# Editing a minibinder against an archaeal cytidyltransferase-like protein

The starting design is a 67-residue minibinder that lays one of its strands alongside a strand of its target, a cytidyltransferase-like domain-containing protein from Archaea. All structures and binding outcomes here are computational predictions, not measured results.

Target sequence: MSRSARPYKLVALGGTFDALHVGHRQLLSEAFKLGDIVLIGVTSDRLVTTLHKKHEVRSFSSRVRDLNRYLETQRWLSRARVTELSEPFGPAARRRKLQALIVSKNTLASGRELNRLRKQNGLQPLDILVVGLLNAADGKPISTTRVRKGEIDLHGRVLRTRS

Starting binder: MILPYRDYTVEIGAIAYIGDDDRAKNFFRIFNSEGKQVFPIQELRFPASTSERDIIRLVLAEVEKLL

In silico complex, binder last:
Amino acid sequence: MSRSARPYKLVALGGTFDALHVGHRQLLSEAFKLGDIVLIGVTSDRLVTTLHKKHEVRSFSSRVRDLNRYLETQRWLSRARVTELSEPFGPAARRRKLQALIVSKNTLASGRELNRLRKQNGLQPLDILVVGLLNAADGKPISTTRVRKGEIDLHGRVLRTRS
Amino acid sequence: MILPYRDYTVEIGAIAYIGDDDRAKNFFRIFNSEGKQVFPIQELRFPASTSERDIIRLVLAEVEKLL
């Protein structure tokens, strides 16, 4: 089956993935909804030390093990390409076929910096997909369940259920 | 973002900034009452300065055209 309903063939995201909290899961979900293959950069233990995180961060192998387990439960593992990052942007600065980067609001500036580096390397800039810009007023994801429960309205405003 | 619209559900995805341009786009999906996606994923383009409210309005207008 070669039909792809997804807009991108190759997308990327990166992070430490020390604990797969809701923010990580939202980024992964968006990436796998939009890309046929998802490159997932996981910071090496050395890079974590450079970023001054070593005392509160599990080993690379532990972080990747848990990430792969989560990807398997979501049936995404076959479409994932997990790589170790030894520098902040890793291969994304030079990967010609990469089309998009998935970021949060807090990492949008890093995505724009990556596009500046790609331009210096003679590459096309990536589309930068920002997760969380269309959240409910309470800052939580908007979902059918929340609307159906009456927790939020059509515009993500917080409300209560009426019968 | 997930919004009801008639008997359908509209999932409005992340905002994608197109390269270094001042343009953006959004991907959205439409599900029927049984939770099944009824069209391929949809794309809508707009200026990067477009507000969240206006993005929602534009998406729902496009949904109306598709239904």

The backbones of binder I15, Y17 and G19 hydrogen-bond to those of target V130, I128 and L126. Beside this pairing, binder F27 rests in a hydrophobic patch formed by target P7, Y8, L34 and L129. Binder E11 and K25 make salt bridges to target K33 and D127, while the binder's first strand reaches toward target I142 and L154.

Each variant is made from the best design so far, called the parent, and compared with it.

## 1. Positions 4, 15 and 16

Q: What comes of P to S at position 4, I to L at position 15 and A to N at position 16?

A: The variant ranks far lower. In the parent, these strand residues lie against target V147, L133 and L129, respectively. Putting polar groups on hydrophobic surfaces may be costly, but the model cannot place the variant reliably, and no single edit can be blamed.

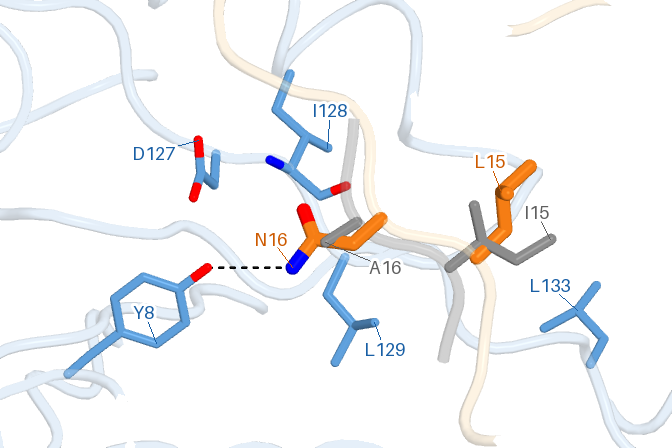
I to L at position 15 and A to N at position 16 near target L129 and L133, with old side chains gray, new ones orange and target residues blue. In every panel, a dashed line is a polar contact in that particular model; a bond that most other predictions lack is treated as absent in the text.

## 2. Positions 1, 2, 9 and 52

Q: How about M to L at position 1, I to Q at position 2, T to Y at position 9 and E to M at position 52?

A: The ranking hardly moves, so the parent stays. Binder L1 keeps methionine's contacts, Q2 leaves target T144, and Y9 finds no lasting partner. In the helix, binder M52 adds packing against target L133, while hydrogen bonds to target Y8 and K33 disappear elsewhere.

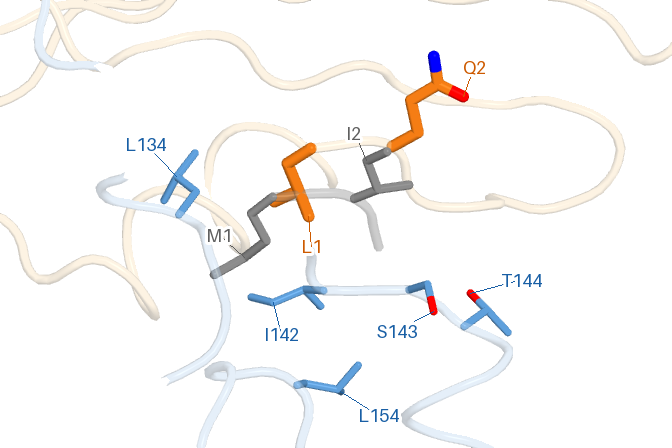
M to L at position 1 and I to Q at position 2, with target L134, I142, S143 and T144.

## 3. Position 2

Q: What does I to R at position 2 do?

A: The calculation has no clear preference. Arginine gives up the first strand's contact with target T144, as glutamine does, suggesting that this contact contributes little.

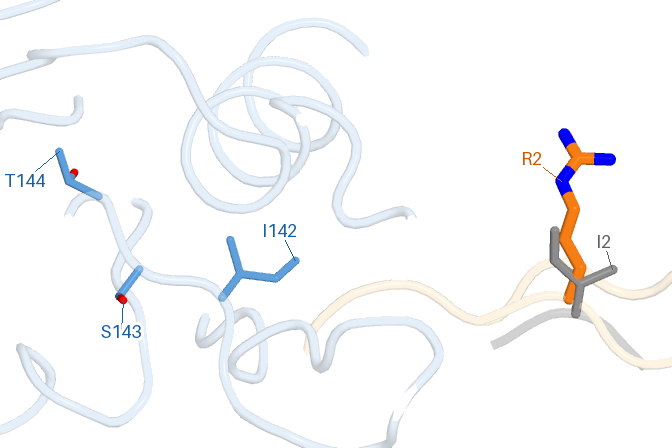
I to R at position 2, with target I142, S143 and T144.

## 4. Positions 4, 14 and 27

Q: What follows from P to D at position 4, A to Y at position 14 and F to L at position 27?

A: The variant is strongly disfavored by the calculation, and no dependable complex emerges. The parent's small A14 fits against target E30 and V131, where tyrosine may lack room. Leucine may also cover less of the patch under binder F27, and aspartate is a poor chemical match for target V147. These possibilities cannot be separated.

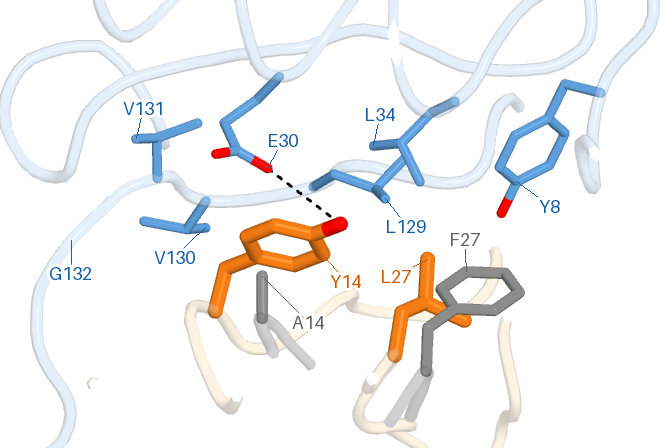
A to Y at position 14 and F to L at position 27, with target Y8, E30, L34 and V131.

## 5. Position 52

Q: How does E to D at position 52 fare?

A: It ranks level with the parent and is not kept. Both acids rest against target L134, so side-chain length appears unimportant in this setting.

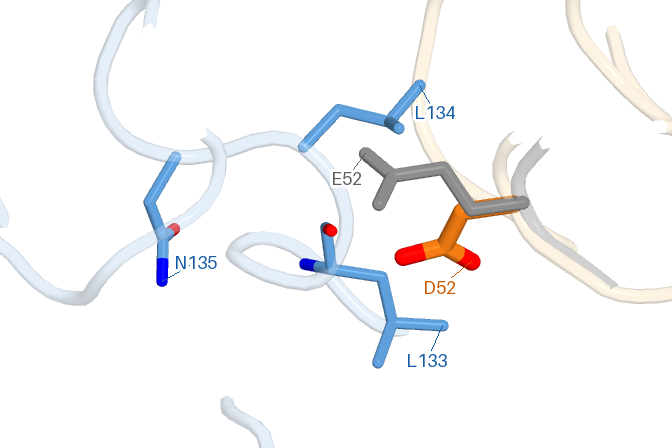
E to D at position 52, with target L133, L134 and N135.

## 6. Position 27

Q: What is the effect of F to Y at position 27?

A: By the model, binding is about equally likely. The binder shifts and the ring loses target L129, but it still covers target P7, Y8 and L34. This patch seems to accept either aromatic residue.

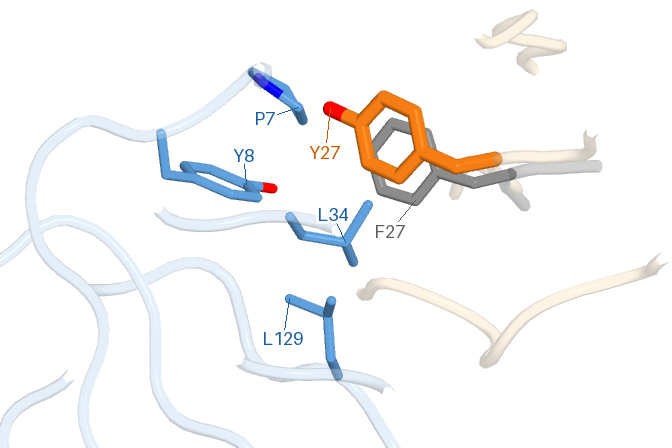
F to Y at position 27, with target P7, Y8, L34 and L129.

## 7. Position 9

Q: Where does T to N at position 9 leave the design?

A: Its rank is essentially unchanged. This second-strand threonine only grazes target T144, and asparagine makes no consistent contact, so there is probably little to lose.

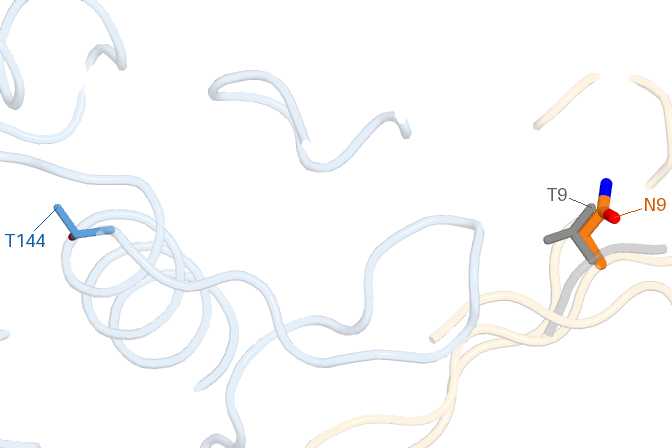
T to N at position 9, with target T144.

## 8. Positions 9, 13, 25 and 52

Q: What about T to L at position 9, G to W at position 13, K to N at position 25 and E to I at position 52?

A: The model finds this variant much less likely to bind and leaves its placement uncertain. Binder G13 sits just within reach of target E30 and L134, so tryptophan could crowd the interface. Replacing binder K25 also removes the charge that pairs with target D127. Either could contribute.

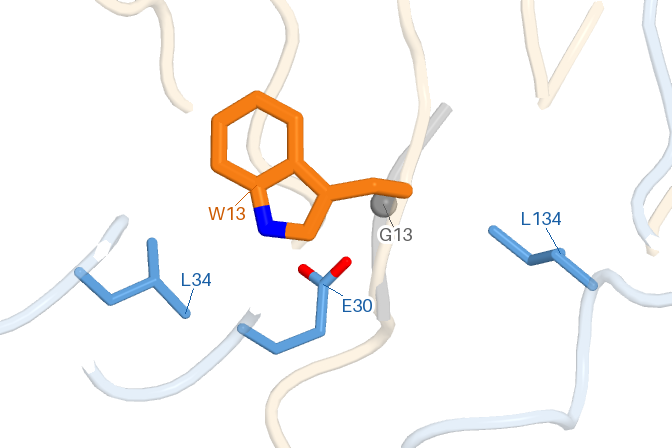
G to W at position 13, with target E30, L34 and L134.

## 9. Position 29

Q: What happens with R to D at position 29?

A: Predicted affinity stays about the same. On the third strand, binder R29 puts a positive charge near target K33, but also packs against it and hydrogen-bonds to its backbone. Aspartate exchanges all this for a salt bridge, apparently an even trade.

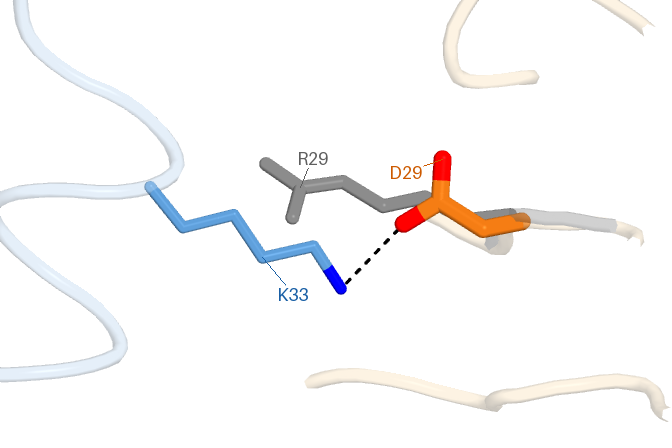
R to D at position 29, with target K33.

## 10. Positions 15, 21 and 41

Q: What comes of I to T at position 15, D to K at position 21 and I to E at position 41?

A: The variant ranks higher and replaces the starting design as the parent. Binder T15 keeps the backbone bond to target V130 but no longer packs against target L133. Like isoleucine, threonine is beta-branched, which suits a strand. In the binder's loops, E41 lets go of target P7, and position 21 still has no stable partner.

The binder shifts, bringing its A14 against target L129 and its I18 against target D127 while shedding some other packing. The contacts do not reveal which edit helps.

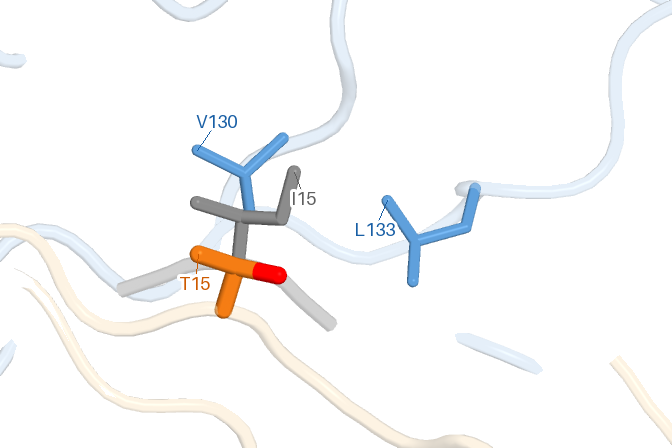
I to T at position 15, with target V130 and L133.

## 11. Positions 15, 41 and 55

Q: How do T to E at position 15, E to I at position 41 and I to V at position 55 fare?

A: Together they are expected to reduce affinity sharply. Binder E15 retains the bond to target V130, I41 only brushes the target, and V55 has no regular contact. However, the binder moves: its I18 and G19 lose target D127, and its E52 loses the parent's salt bridge to target K105. These losses may outweigh gains such as a bridge from binder K25 to target D127.

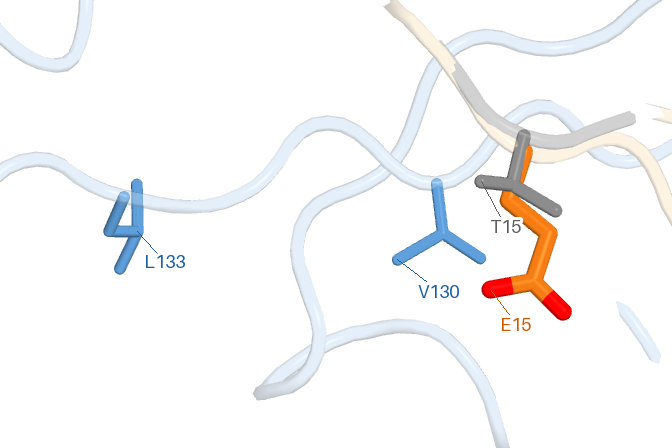
T to E at position 15, with target V130 and L133.

## 12. Positions 16, 27 and 29

Q: What results from A to I at position 16, F to K at position 27 and R to E at position 29?

A: The calculation heavily disfavors the combination. Binder I16 still meets target L129, but K27 leaves the hydrophobic patch, and E29 loses the salt bridge that this parent's arginine makes with target E30. As the binder shifts, its E11 also parts from target K33. Losing the aromatic ring is a plausible cause, though it is not isolated.

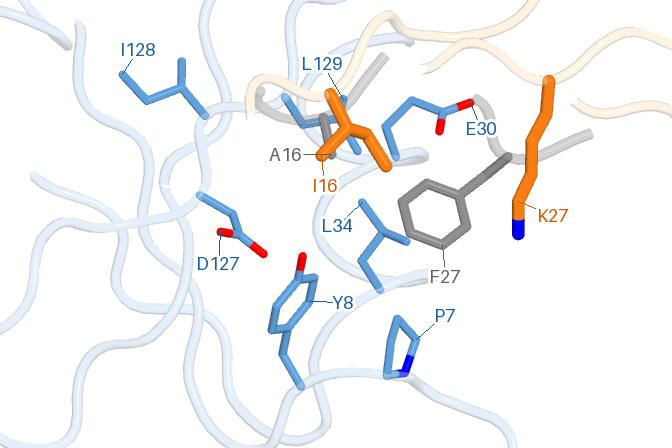
A to I at position 16 and F to K at position 27, with target P7, Y8, L34 and L129.

## 13. Position 19

Q: What does G to I at position 19 do?

A: It ranks far below the parent. Isoleucine reaches target P125, but the loop loses its backbone hydrogen bond to target D127, and binder I18 stops packing there too. Glycine may allow a backbone shape that isoleucine cannot easily adopt.

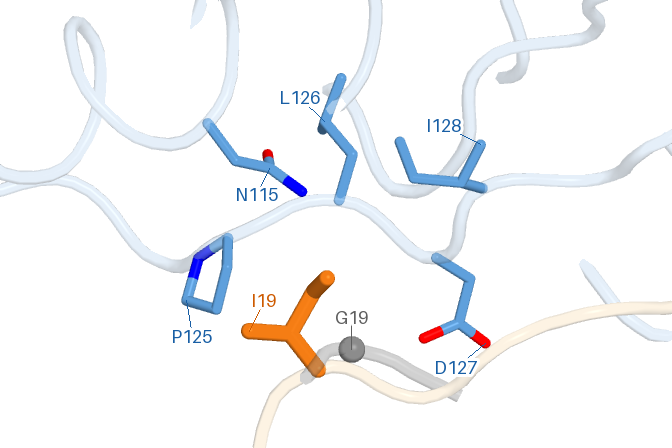
G to I at position 19, with target P125, L126 and D127.

## 14. Position 52

Q: How does E to D at position 52 fare in the current parent?

A: The calculation favors it, and the edit is carried forward. The shorter acid keeps the salt bridge to target K105, adds packing against target L133 and L134, and hydrogen-bonds to the latter's backbone. The binder shifts, and its first strand regains target I142 and L154.

The same edit is neutral in variant 5, where the bridge is absent. Its value seems to depend on how the binder already sits.

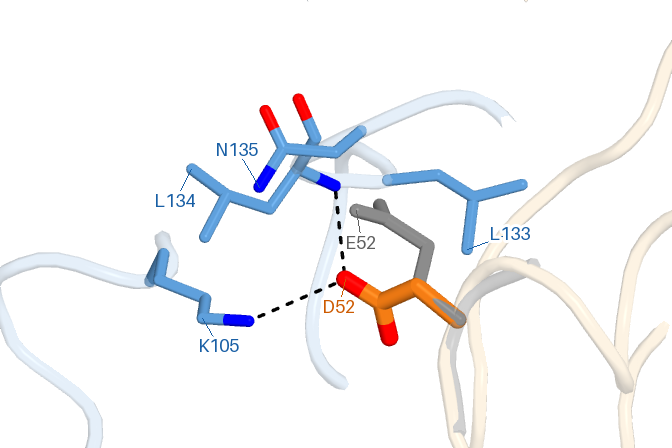
E to D at position 52, with target K105, L133 and L134 and the old binder overlaid on the new pose.

## 15. Positions 19, 59 and 64

Q: What about G to E at position 19, V to I at position 59 and E to D at position 64?

A: This variant is less likely to bind, by the model. Neither helix position, 59 or 64, engages the target. Binder E19 meets target P125, while the loop again loses its hydrogen bond and packing with target D127. The resemblance to variant 13 points to the loop, although the helix edits may contribute.

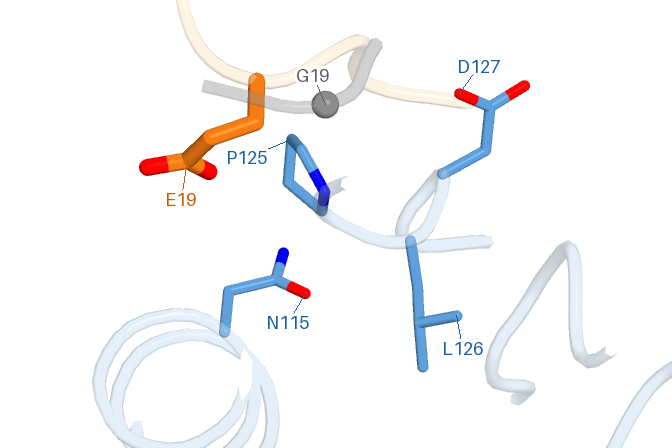
G to E at position 19, with target P125, L126 and D127.

## 16. Positions 17, 52 and 53

Q: What follows from Y to R at position 17, D to P at position 52 and R to K at position 53?

A: The variant ranks much lower, with no trustworthy bound arrangement. The parent's Y17 lies against target V130 and its R53 against target A137, and both contacts may suffer. Proline cannot form the salt bridge to target K105 and might disturb the helix. Each edit's share is unknown.

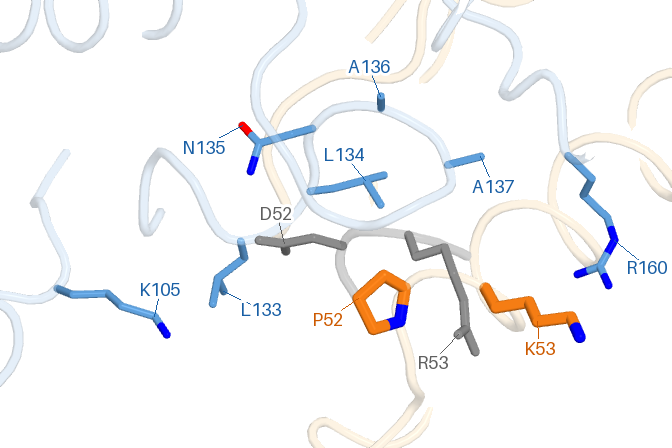
D to P at position 52 and R to K at position 53, with target K105, L134 and A137.

## 17. Positions 5, 18, 19 and 23

Q: What happens with Y to F at position 5, I to N at position 18, G to E at position 19 and R to E at position 23?

A: The set is expected to enhance affinity, and all four edits are kept. The binder shifts, its F5 loses tyrosine's contact with target L154, and position 23 remains unengaged. Binder E19 again trades the backbone bond to target D127 for packing against target P125, but now binder N18 supplies a hydrogen bond to that aspartate. This replacement may explain the contrast with variant 15, though no variant tests it alone.

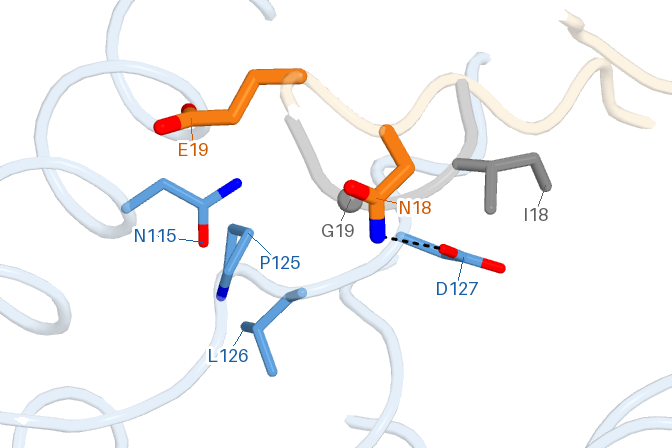
G to E at position 19 and I to N at position 18, with target P125 and D127 and the old binder overlaid on the new pose.

## The best design and what the target wants

Variant 17 is the overall best, ranking far above the start with a confidently predicted interface. It combines the edits of variants 10, 14 and 17.

Final binder: MILPFRDYTVEIGATAYNEDKDEAKNFFRIFNSEGKQVFPEQELRFPASTSDRDIIRLVLAEVEKLL

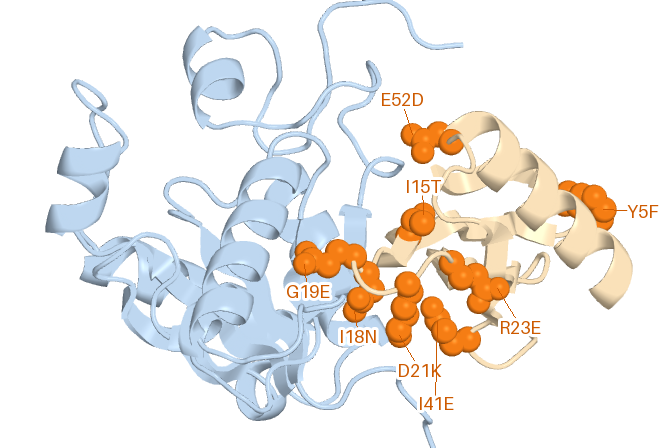
The final complex, with the target pale blue, the binder pale orange and side chains that differ from the start as orange spheres.

The predictions favor a binder strand whose positions 15 and 17 pair with the backbone of target V130 and I128, using threonine and tyrosine in the best design. They also favor keeping binder positions 13, 14 and 16 small, although larger residues there appear only alongside other edits. Binder position 27 suits an aromatic ring, F or Y, over target P7, Y8 and L34.

Around this core, the model favors a hydrogen bond from the binder's loop to target D127, through either G19 or N18, and a short acid at binder position 52 once it can reach target K105. Binder E11 and R29 bridge to target K33 and E30, though position 29 also accepts aspartate in the starting design. Binder positions 2 and 9 appear tolerant.

The predictions argue against replacing binder G19 without another way for the loop to hold target D127. On the less direct evidence of combined edits, they also discourage bulk at positions 13 and 14, charge at 15 or 17, a nonaromatic residue at 27 and proline at 52.